# Mutating a minibinder against a bacterial DUF7768 protein

Our target was a bacterial DUF7768 domain-containing protein: MKRPLAYITAPWSKNPHENAVNAASYCRQVYDAGYSPVCPVLFLPLFLKDEIPQEHKDGIDIARDYLRRSHVLVVCGHSTDETVKNDIATAERLRITATTLDGILTVKGQGREKGGAHHA

We began with this 80-residue minibinder: MSEEELEEFAKEQGLDLEFVRRQGPERILLKIGLIEYFIEQGDSEEEIVEFYPVRGAKDEYQLRRMIRRVRREVRRRASQ

The two are predicted to dock like this:
């Protein structure tokens, strides 16, 4: 079974701990939908210091590298902000479709009803 | 997907068959999901179009058709 890569974006807050908790939850939901989640906000802060200008720039470049290799961009959360809008525009420019959790559920239908389990 | 299946998909979505072939049914469904999301946020058609790159009049016309259809569907469900 092949799991396409899904890059997770959301209206992240200034609180890194809150972001990590939300990122893990989004990753789980994307995984349940049949995708391989990638969410740099979950892990980049573990080894990059955003207050150091070079590491801030490197973090942006690293996140962009992950997005470029992804099949879709998945918008998570219930609101949007300029970060989410910018990520959507960037994905479109890279020819990577932007969508939501509901969108990937519609397409993948975890159940591929015939062989999968919507209900599982 | 067979040509007949593509024609039926285009008919169901109210989209030009050429646009459906170029975008693909999967990509269109994914885009509809995002459009629903922004409609629920209260975004206008112009606001939704603004964050999608404009590639030409045909694609923009189809995008606006998709937005209008999704908005009608959301309103129809709310009236039930």
């Amino acid at each position: 079974m092949k799991r396409p890569l899904a890059y997770i974006t959301a209206p992240w807050s200034k609180n890194p701990h809150e972001n990590a908790v939300n990122a893990a939850s989004y990753c789980r939901q994307v995984y349940d939908a049949g995708y391989s989640p990638v969410c740099p906000v979950l892990f980049l802060p573990l080894f990059l210091k955003d207050e150091i200008p070079q590491e801030h720039k490197d973090g942006i470049d690293i996140a962009r590298d992950y997005l470029r290799r992804s099949h879709v961009l998945v918008v998570c959360g219930h609101s949007t902000d300029e970060t989410v809008k910018n990520d959507i525009a960037t994905a479109e420019r890279l020819r990577i479709t932007a969508t939501t959790l509901d969108g990937i559920l519609t397409v993948k239908g975890q159940g591929r009803e015939k062989g999968g389990a919507h209900h599982a | 997907m067979s040509e007949e299946e593509l024609e039926e998909f285009a008919k169901e979505q109210g989209l030009d068959l050429e646009f459906v072939r170029r975008q693909g049914p999967e990509r269109i469904l994914l885009k509809i999901g995002l459009i629903e999301y922004f409609i629920e946020q209260g975004d206008s058609e112009e606001e939704i179009v603004e964050f999608y790159p404009v590639r030409g009049a045909k694609d923009e016309y189809q995008l606006r058709r998709m937005i209008r259809r999704v908005r009608r569907e959301v309103r129809r469900r709310a009236s039930q």

The binder's third helix lay across a nonpolar patch that included target Val75, Ile88, Ile104 and Val107, bordered by loops around His78 and Thr99. Every structure and outcome here came from computer prediction of the interface, and none was measured. A script chose the binder mutations, and each step was compared with the parent, the best design up to that point.

## Step 1: Y37W, Q41N and Q62N

Binder Tyr37 rested on target Val75, His78 and Thr100 and hydrogen-bonded to the Ser79 backbone. Binder Gln41 bonded to the target's His78 backbone, while Gln62 had no steady partner. The variant was a keeper, predicted to bind far better, and became the parent.

Trp37 packed against target Val75, Val84, Lys85, Ile88 and Thr100 and bonded to the Gly77 backbone. Asn41 hydrogen-bonded to target Thr80, and Asn62 stayed uninvolved. Binder Asp43 also gained a salt bridge to target Lys85, and binder Phe51 reached target Ala89. The broader ring probably covered more nonpolar surface while the shorter amide suited the loop, though this step could not divide the credit.

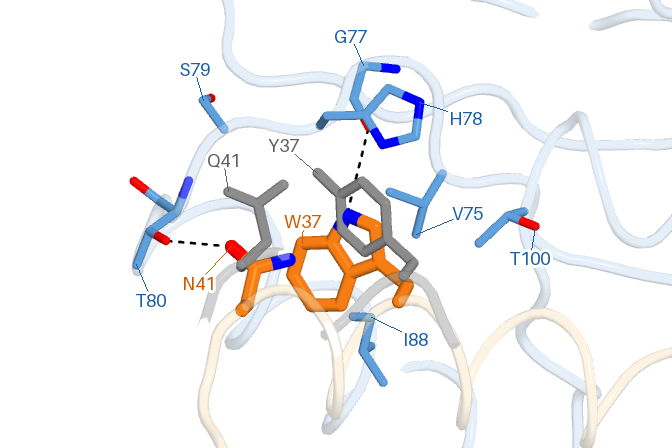
Y37W and Q41N near target Val75, Gly77, Thr80 and Ile88, with old side chains gray, new ones orange and target residues blue. Each close-up shows one of several predicted models, with close polar atoms joined by dashes; a bond that most other predictions lack is treated as absent in the text.

## Step 2: F38D

Binder Phe38 leaned on target Ile88. What F38D produced was far weaker predicted binding. The variant had no reliable placement, plausibly because burying a carboxylate against isoleucine strips away its water and offers nothing in return.

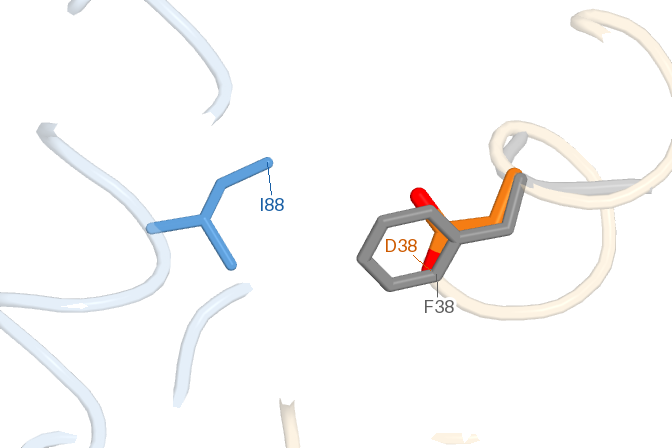
F38D beside target Ile88, overlaid on the parent's pose.

## Step 3: L29S, L30W and P53H

Binder Leu29 touched target Val107 and Gln110, and Pro53 touched target Glu92. Binder Leu30 nestled among target Thr97, Thr99, Ile104 and Val107, with a backbone hydrogen bond to Thr99. Swapping in these mutations left a far weaker predicted binder, with no dependable pose. Tryptophan may have crowded its site, or serine given up useful packing.

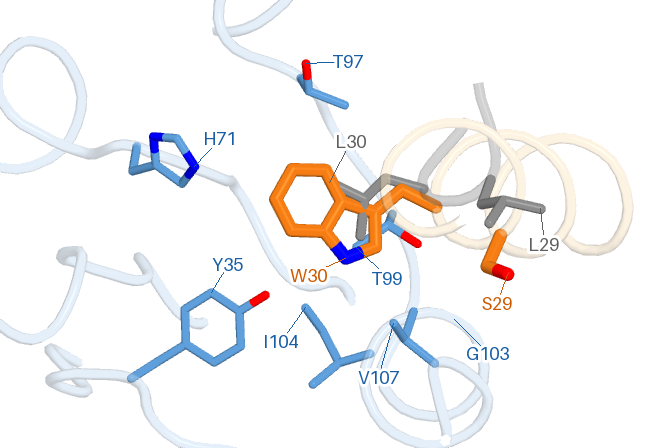
L30W and L29S near target Thr97, Thr99, Ile104 and Val107.

## Step 4: L34V

Binder Leu34 sat against target Ile88, Ala98 and Thr99. Once valine was in place, the binder was predicted to hold far more loosely. Val34 kept those neighbors, but binder Phe51 lost target Ile88. Valine is shorter and less comfortable in a helix, so the same partners may have concealed a poorer fit.

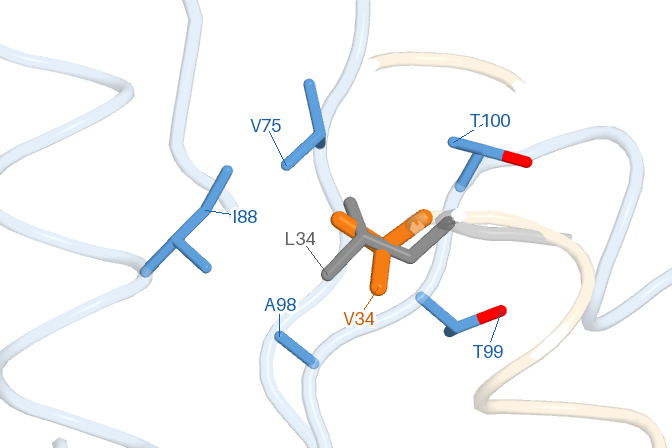
L34V among target Val75, Ile88, Ala98 and Thr99.

## Step 5: E26H and R77L

Binder Glu26 lay against target Val107, and binder Arg77 grazed target Ala120. This variant was one to drop, predicted to bind worse. His26 still met target Val107 and binder Leu77 had no steady contact, while Trp37 lost its bond to target Gly77. The local contacts did not explain that distant loss.

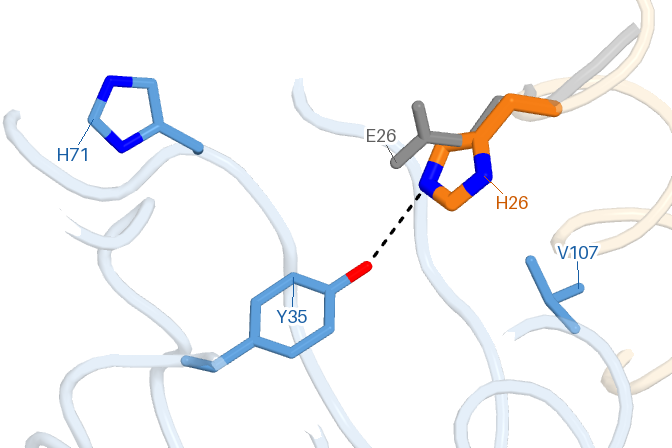
E26H near target Tyr35, His71 and Val107.

## Step 6: W37Y and N41Q

Here the starting residues replaced binder Trp37, which spanned target Val75 to Ile88, and Asn41, which bonded to target Thr80. The reversal produced far weaker modelled binding.

Tyr37 bonded to target Ser79 and Thr80 but missed Val84, Lys85 and Ile88, and Gln41 only skimmed the loop. The salt bridge to target Lys85 and the packing on Ala89 vanished too. Since binder Asn62 remained, the first gain appeared to belong to the pair at 37 and 41.

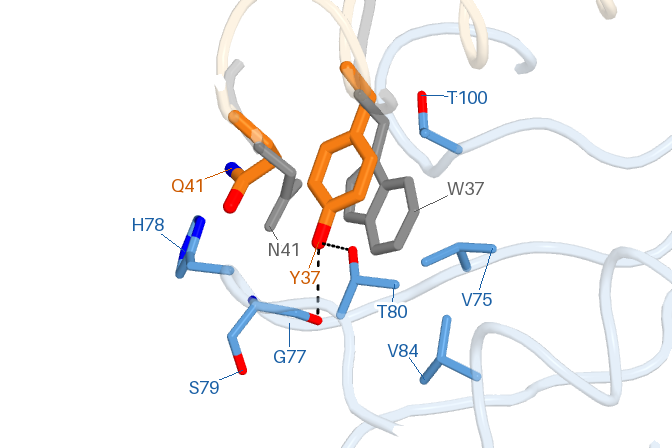
W37Y and N41Q near target Val75, Ser79, Thr80 and Val84.

## Step 7: W37V

This time binder Trp37, with its broad packing and its bond to target Gly77, changed alone. Swapping in valine left a far weaker predicted binder whose position was uncertain. A small side chain with no hydrogen-bond donor presumably could do neither of the indole's jobs.

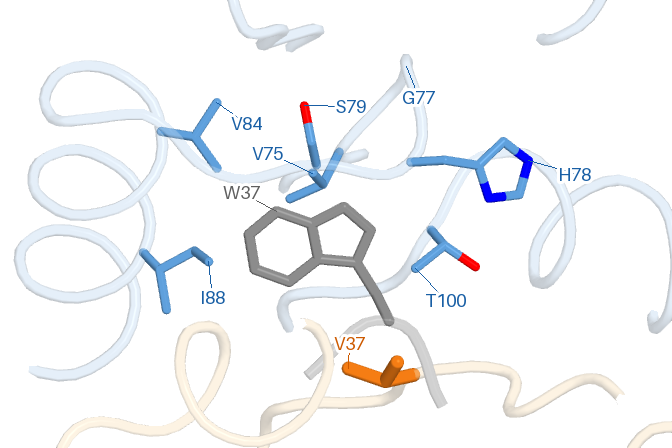
W37V near target Val75, Gly77, Val84 and Ile88.

## Step 8: L30E

Binder Leu30 occupied the patch by target Ile104 and Val107. Once glutamate took its place, computed binding was far looser. No trustworthy pose emerged, probably because a charge was costly in such oily surroundings.

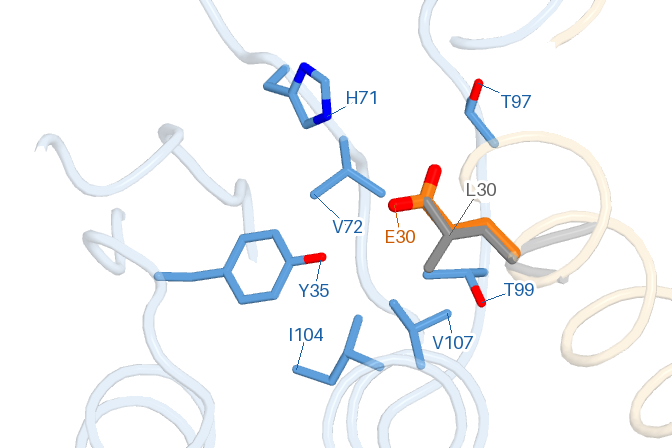
L30E near target Thr99, Ile104 and Val107, overlaid on the parent's pose.

## Step 9: L30N

The same leucine, beside target Ile104 and Val107, now became asparagine. The variant was a drop, predicted to bind far worse, and could not be placed reliably. Asparagine is neutral and close to leucine in size, which suggested that the site needed nonpolar character.

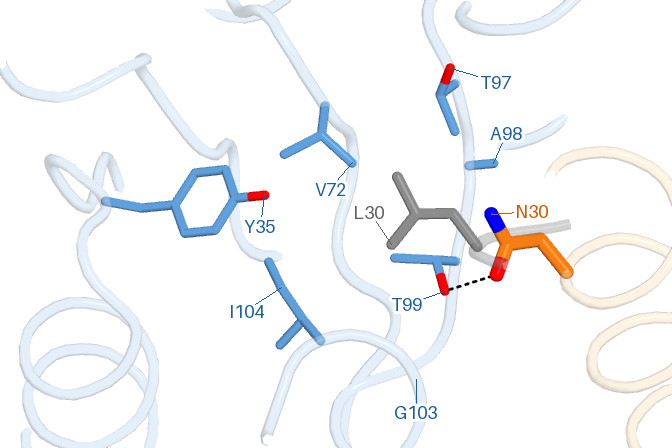
L30N near target Thr97, Thr99 and Ile104.

## Step 10: F19Y

Phe19, in the binder's second helix, had no steady target contact. What F19Y produced was essentially unaltered predicted binding, so the parent stayed. Tyr19 found no partner either, and its hydroxyl apparently had little to do.

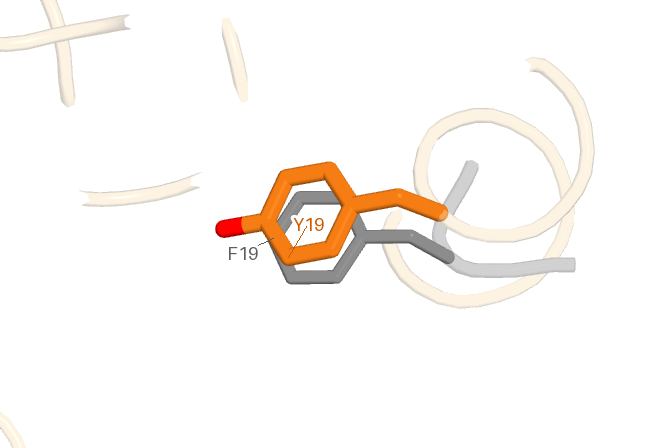
F19Y, with no target residue close enough to draw.

## Step 11: L34P and R55M

Binder Leu34 touched target Ile88, Ala98 and Thr99, while binder Arg55 sat near the like charge of target Arg95. Swapping in both mutations left a far weaker predicted binder without a settled pose. Proline probably disrupted the helix, masking any benefit from removing the repulsion.

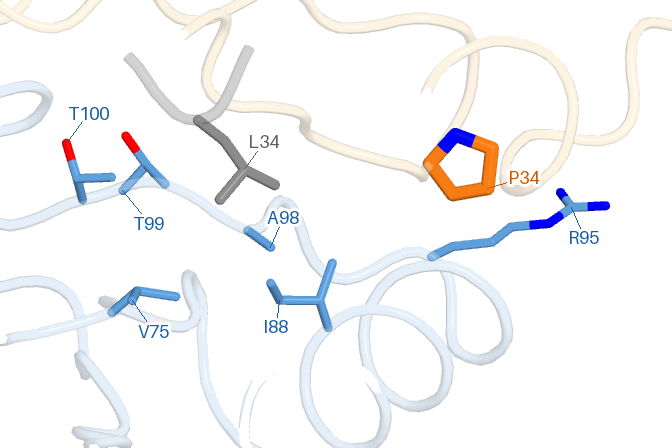
L34P near target Ile88, Ala98 and Thr99, overlaid on the parent's pose.

## Step 12: K31F and D43E

Binder Lys31 brushed target Thr97 and Ala98, and Asp43 paired with target Lys85. Once both changed, the binder was expected to hold far more loosely. Its contacts were too uncertain to read. A rigid ring may have fitted poorly at 31, but the longer acid could also have contributed.

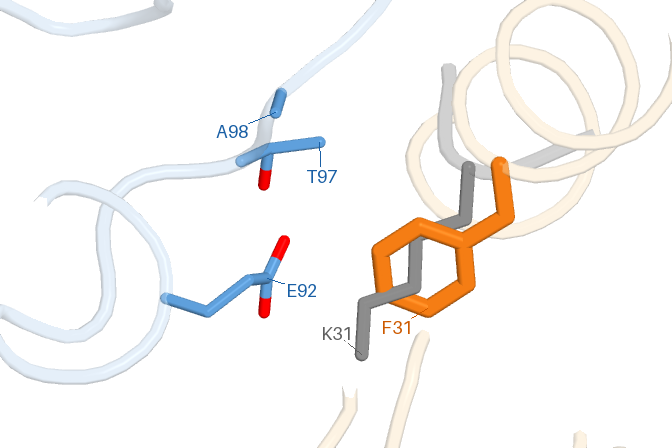
K31F near target Glu92, Thr97 and Ala98.

## Step 13: L29N, E40Q and P53R

Binder Leu29 met target Val107 and Gln110, Pro53 met target Glu92, and Glu40 had no steady partner. The variant was a drop, with far worse predicted binding and no clear docking position. Lost nonpolar packing at 29 or a loop loosened without its proline could have been responsible.

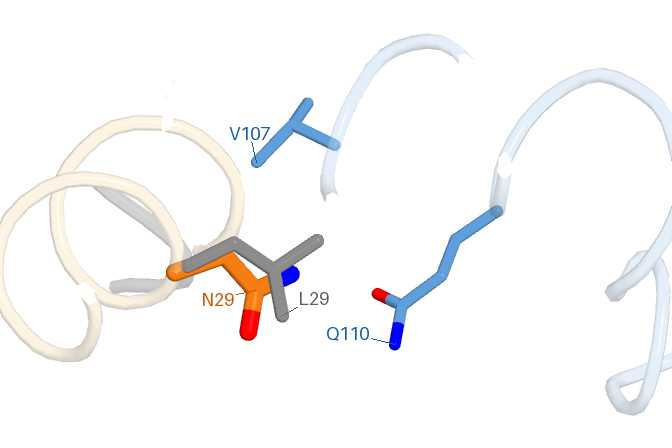
L29N beside target Val107 and Gln110.

## Step 14: R27T and D43W

Binder Arg27 packed against and hydrogen-bonded to target Thr97, while Asp43 bridged to target Lys85. These mutations produced far weaker computed binding. Thr27 scarcely reached target Thr97, and Trp43 lay against target Lys85 with no charge to offer. Either lost polar contact, or the ring's bulk, might have mattered.

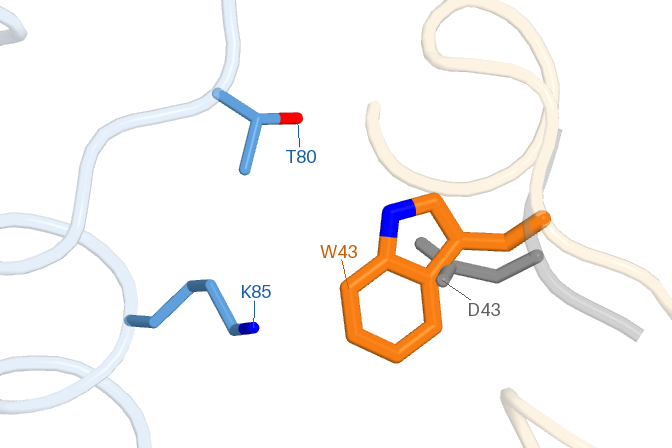
D43W beside target Thr80 and Lys85.

## Step 15: K31R

Binder Lys31 made only glancing contact with target Thr97 and Ala98. Swapping in arginine left a stronger predicted binder, which became the parent. Arg31 formed a salt bridge with target Glu92. The charge was unchanged, so the gain likely came from arginine's longer reach and broad guanidinium tip.

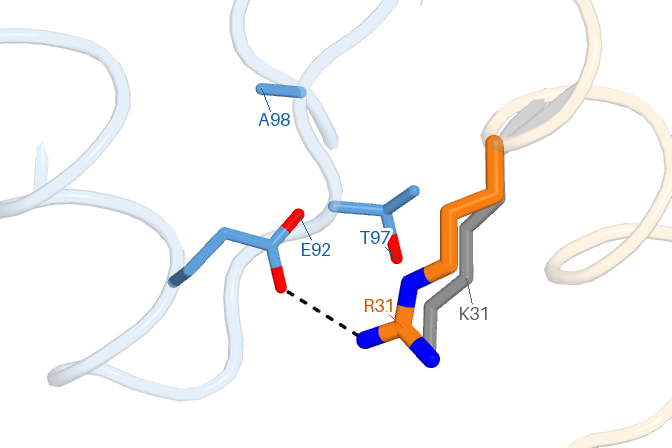
K31R near target Glu92, Thr97 and Ala98.

## Step 16: G33L and P53R

Binder Gly33 lightly touched target Thr99, Thr100 and Gly103, and Pro53 rested on target Glu92. Once both were replaced, modelled binding was far looser and the pose unreliable. Glycine may have let the helix approach closely, but P53R had appeared in another poor variant, so the cause remained open.

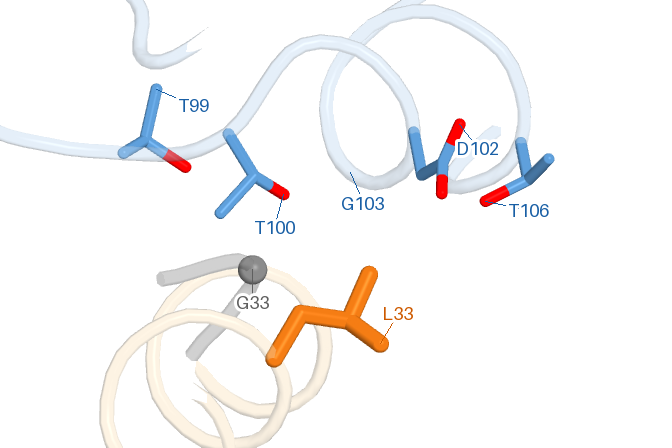
G33L near target Thr99, Thr100 and Gly103.

## Step 17: R27I, L30F and L34R

Along the binder helix, Arg27 bonded to target Thr97, Leu30 covered target Ile104 and Val107, and Leu34 met target Val75 and Ile88. The variant was a drop, predicted to bind far worse, with no credible placement. A buried charge at 34 was one likely problem, alongside extra bulk at 30 and a lost donor at 27.

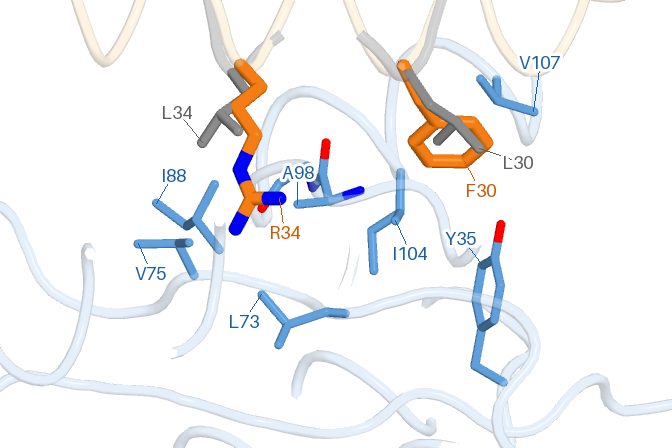
L30F and L34R near target Val75, Ile88, Ile104 and Val107, overlaid on the parent's pose.

## Step 18: E18D and F19Y

Neither Glu18 nor Phe19, in the binder's second helix, touched the target steadily. What the pair produced was tighter predicted binding, and both were carried forward. Asp18 and Tyr19 also stayed off the target, so contacts offered no explanation. F19Y alone had been neutral in an earlier parent, hinting at E18D or the combination.

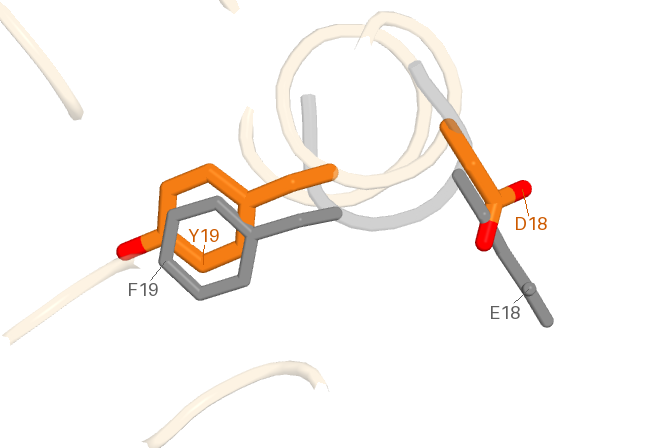
E18D and F19Y, with no target residue close enough to draw.

## Step 19: F38L and D43L

Binder Phe38 lay on target Ile88, and Asp43 held its salt bridge to target Lys85. Swapping in the leucines left a stronger predicted binder, and both were kept.

Leu38 only grazed target Ile88, as Leu43 did target Thr80. However, binder Trp37 and Asn41 now packed against target Ser79, and Trp37 let go of target Ile88 while regaining a bond to the Gly77 backbone that the parent had lacked. The helix may have settled toward that loop, outweighing the lost salt bridge, though neither mutation was tested alone.

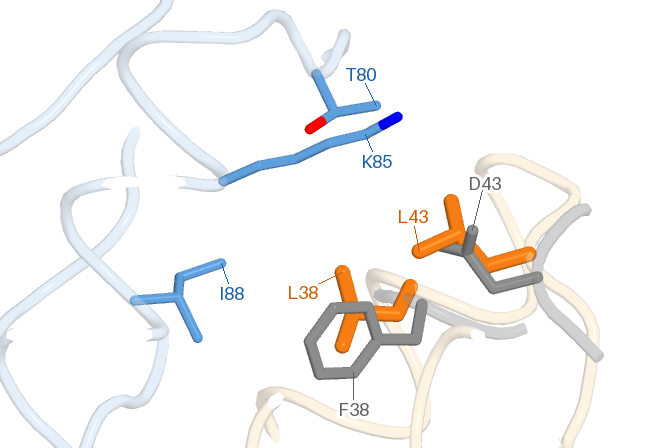
F38L and D43L near target Thr80, Lys85 and Ile88.

## Y37W, Q41N, Q62N, K31R, E18D, F19Y, F38L and D43L together

The best design, with a confidently modelled interface and far better predicted binding than the start, was: MSEEELEEFAKEQGLDLDYVRRQGPERILLRIGLIEWLIENGLSEEEIVEFYPVRGAKDEYNLRRMIRRVRREVRRRASQ

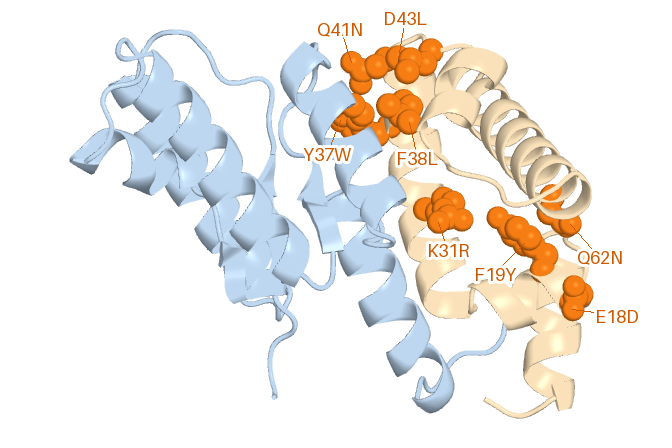
The whole final complex, with the target pale blue, the binder pale orange and side chains that differ from the start as orange spheres.

So what did this target want? The predictions favored a helix with Leu30 and Leu34 on the nonpolar patch, a large Trp37 that both packed and hydrogen-bonded, and a short amide, Asn41, beside target Thr80. At the edge they favored Arg31, long enough to reach target Glu92. Binder Arg27, Leu29, Gly33 and Pro53 seemed worth preserving, although they changed only in combinations, and Phe51 added packing around target Ile88.

The predictions disfavored polar or charged residues at binder position 30, valine at 34 or 37, and aspartate at 38, where leucine was acceptable alongside Leu43. Combinations with aromatic rings at 30, or proline or arginine at 34, also fared badly. The salt bridge to target Lys85 was dispensable in the best design, which kept its central leucines and tryptophan against the target.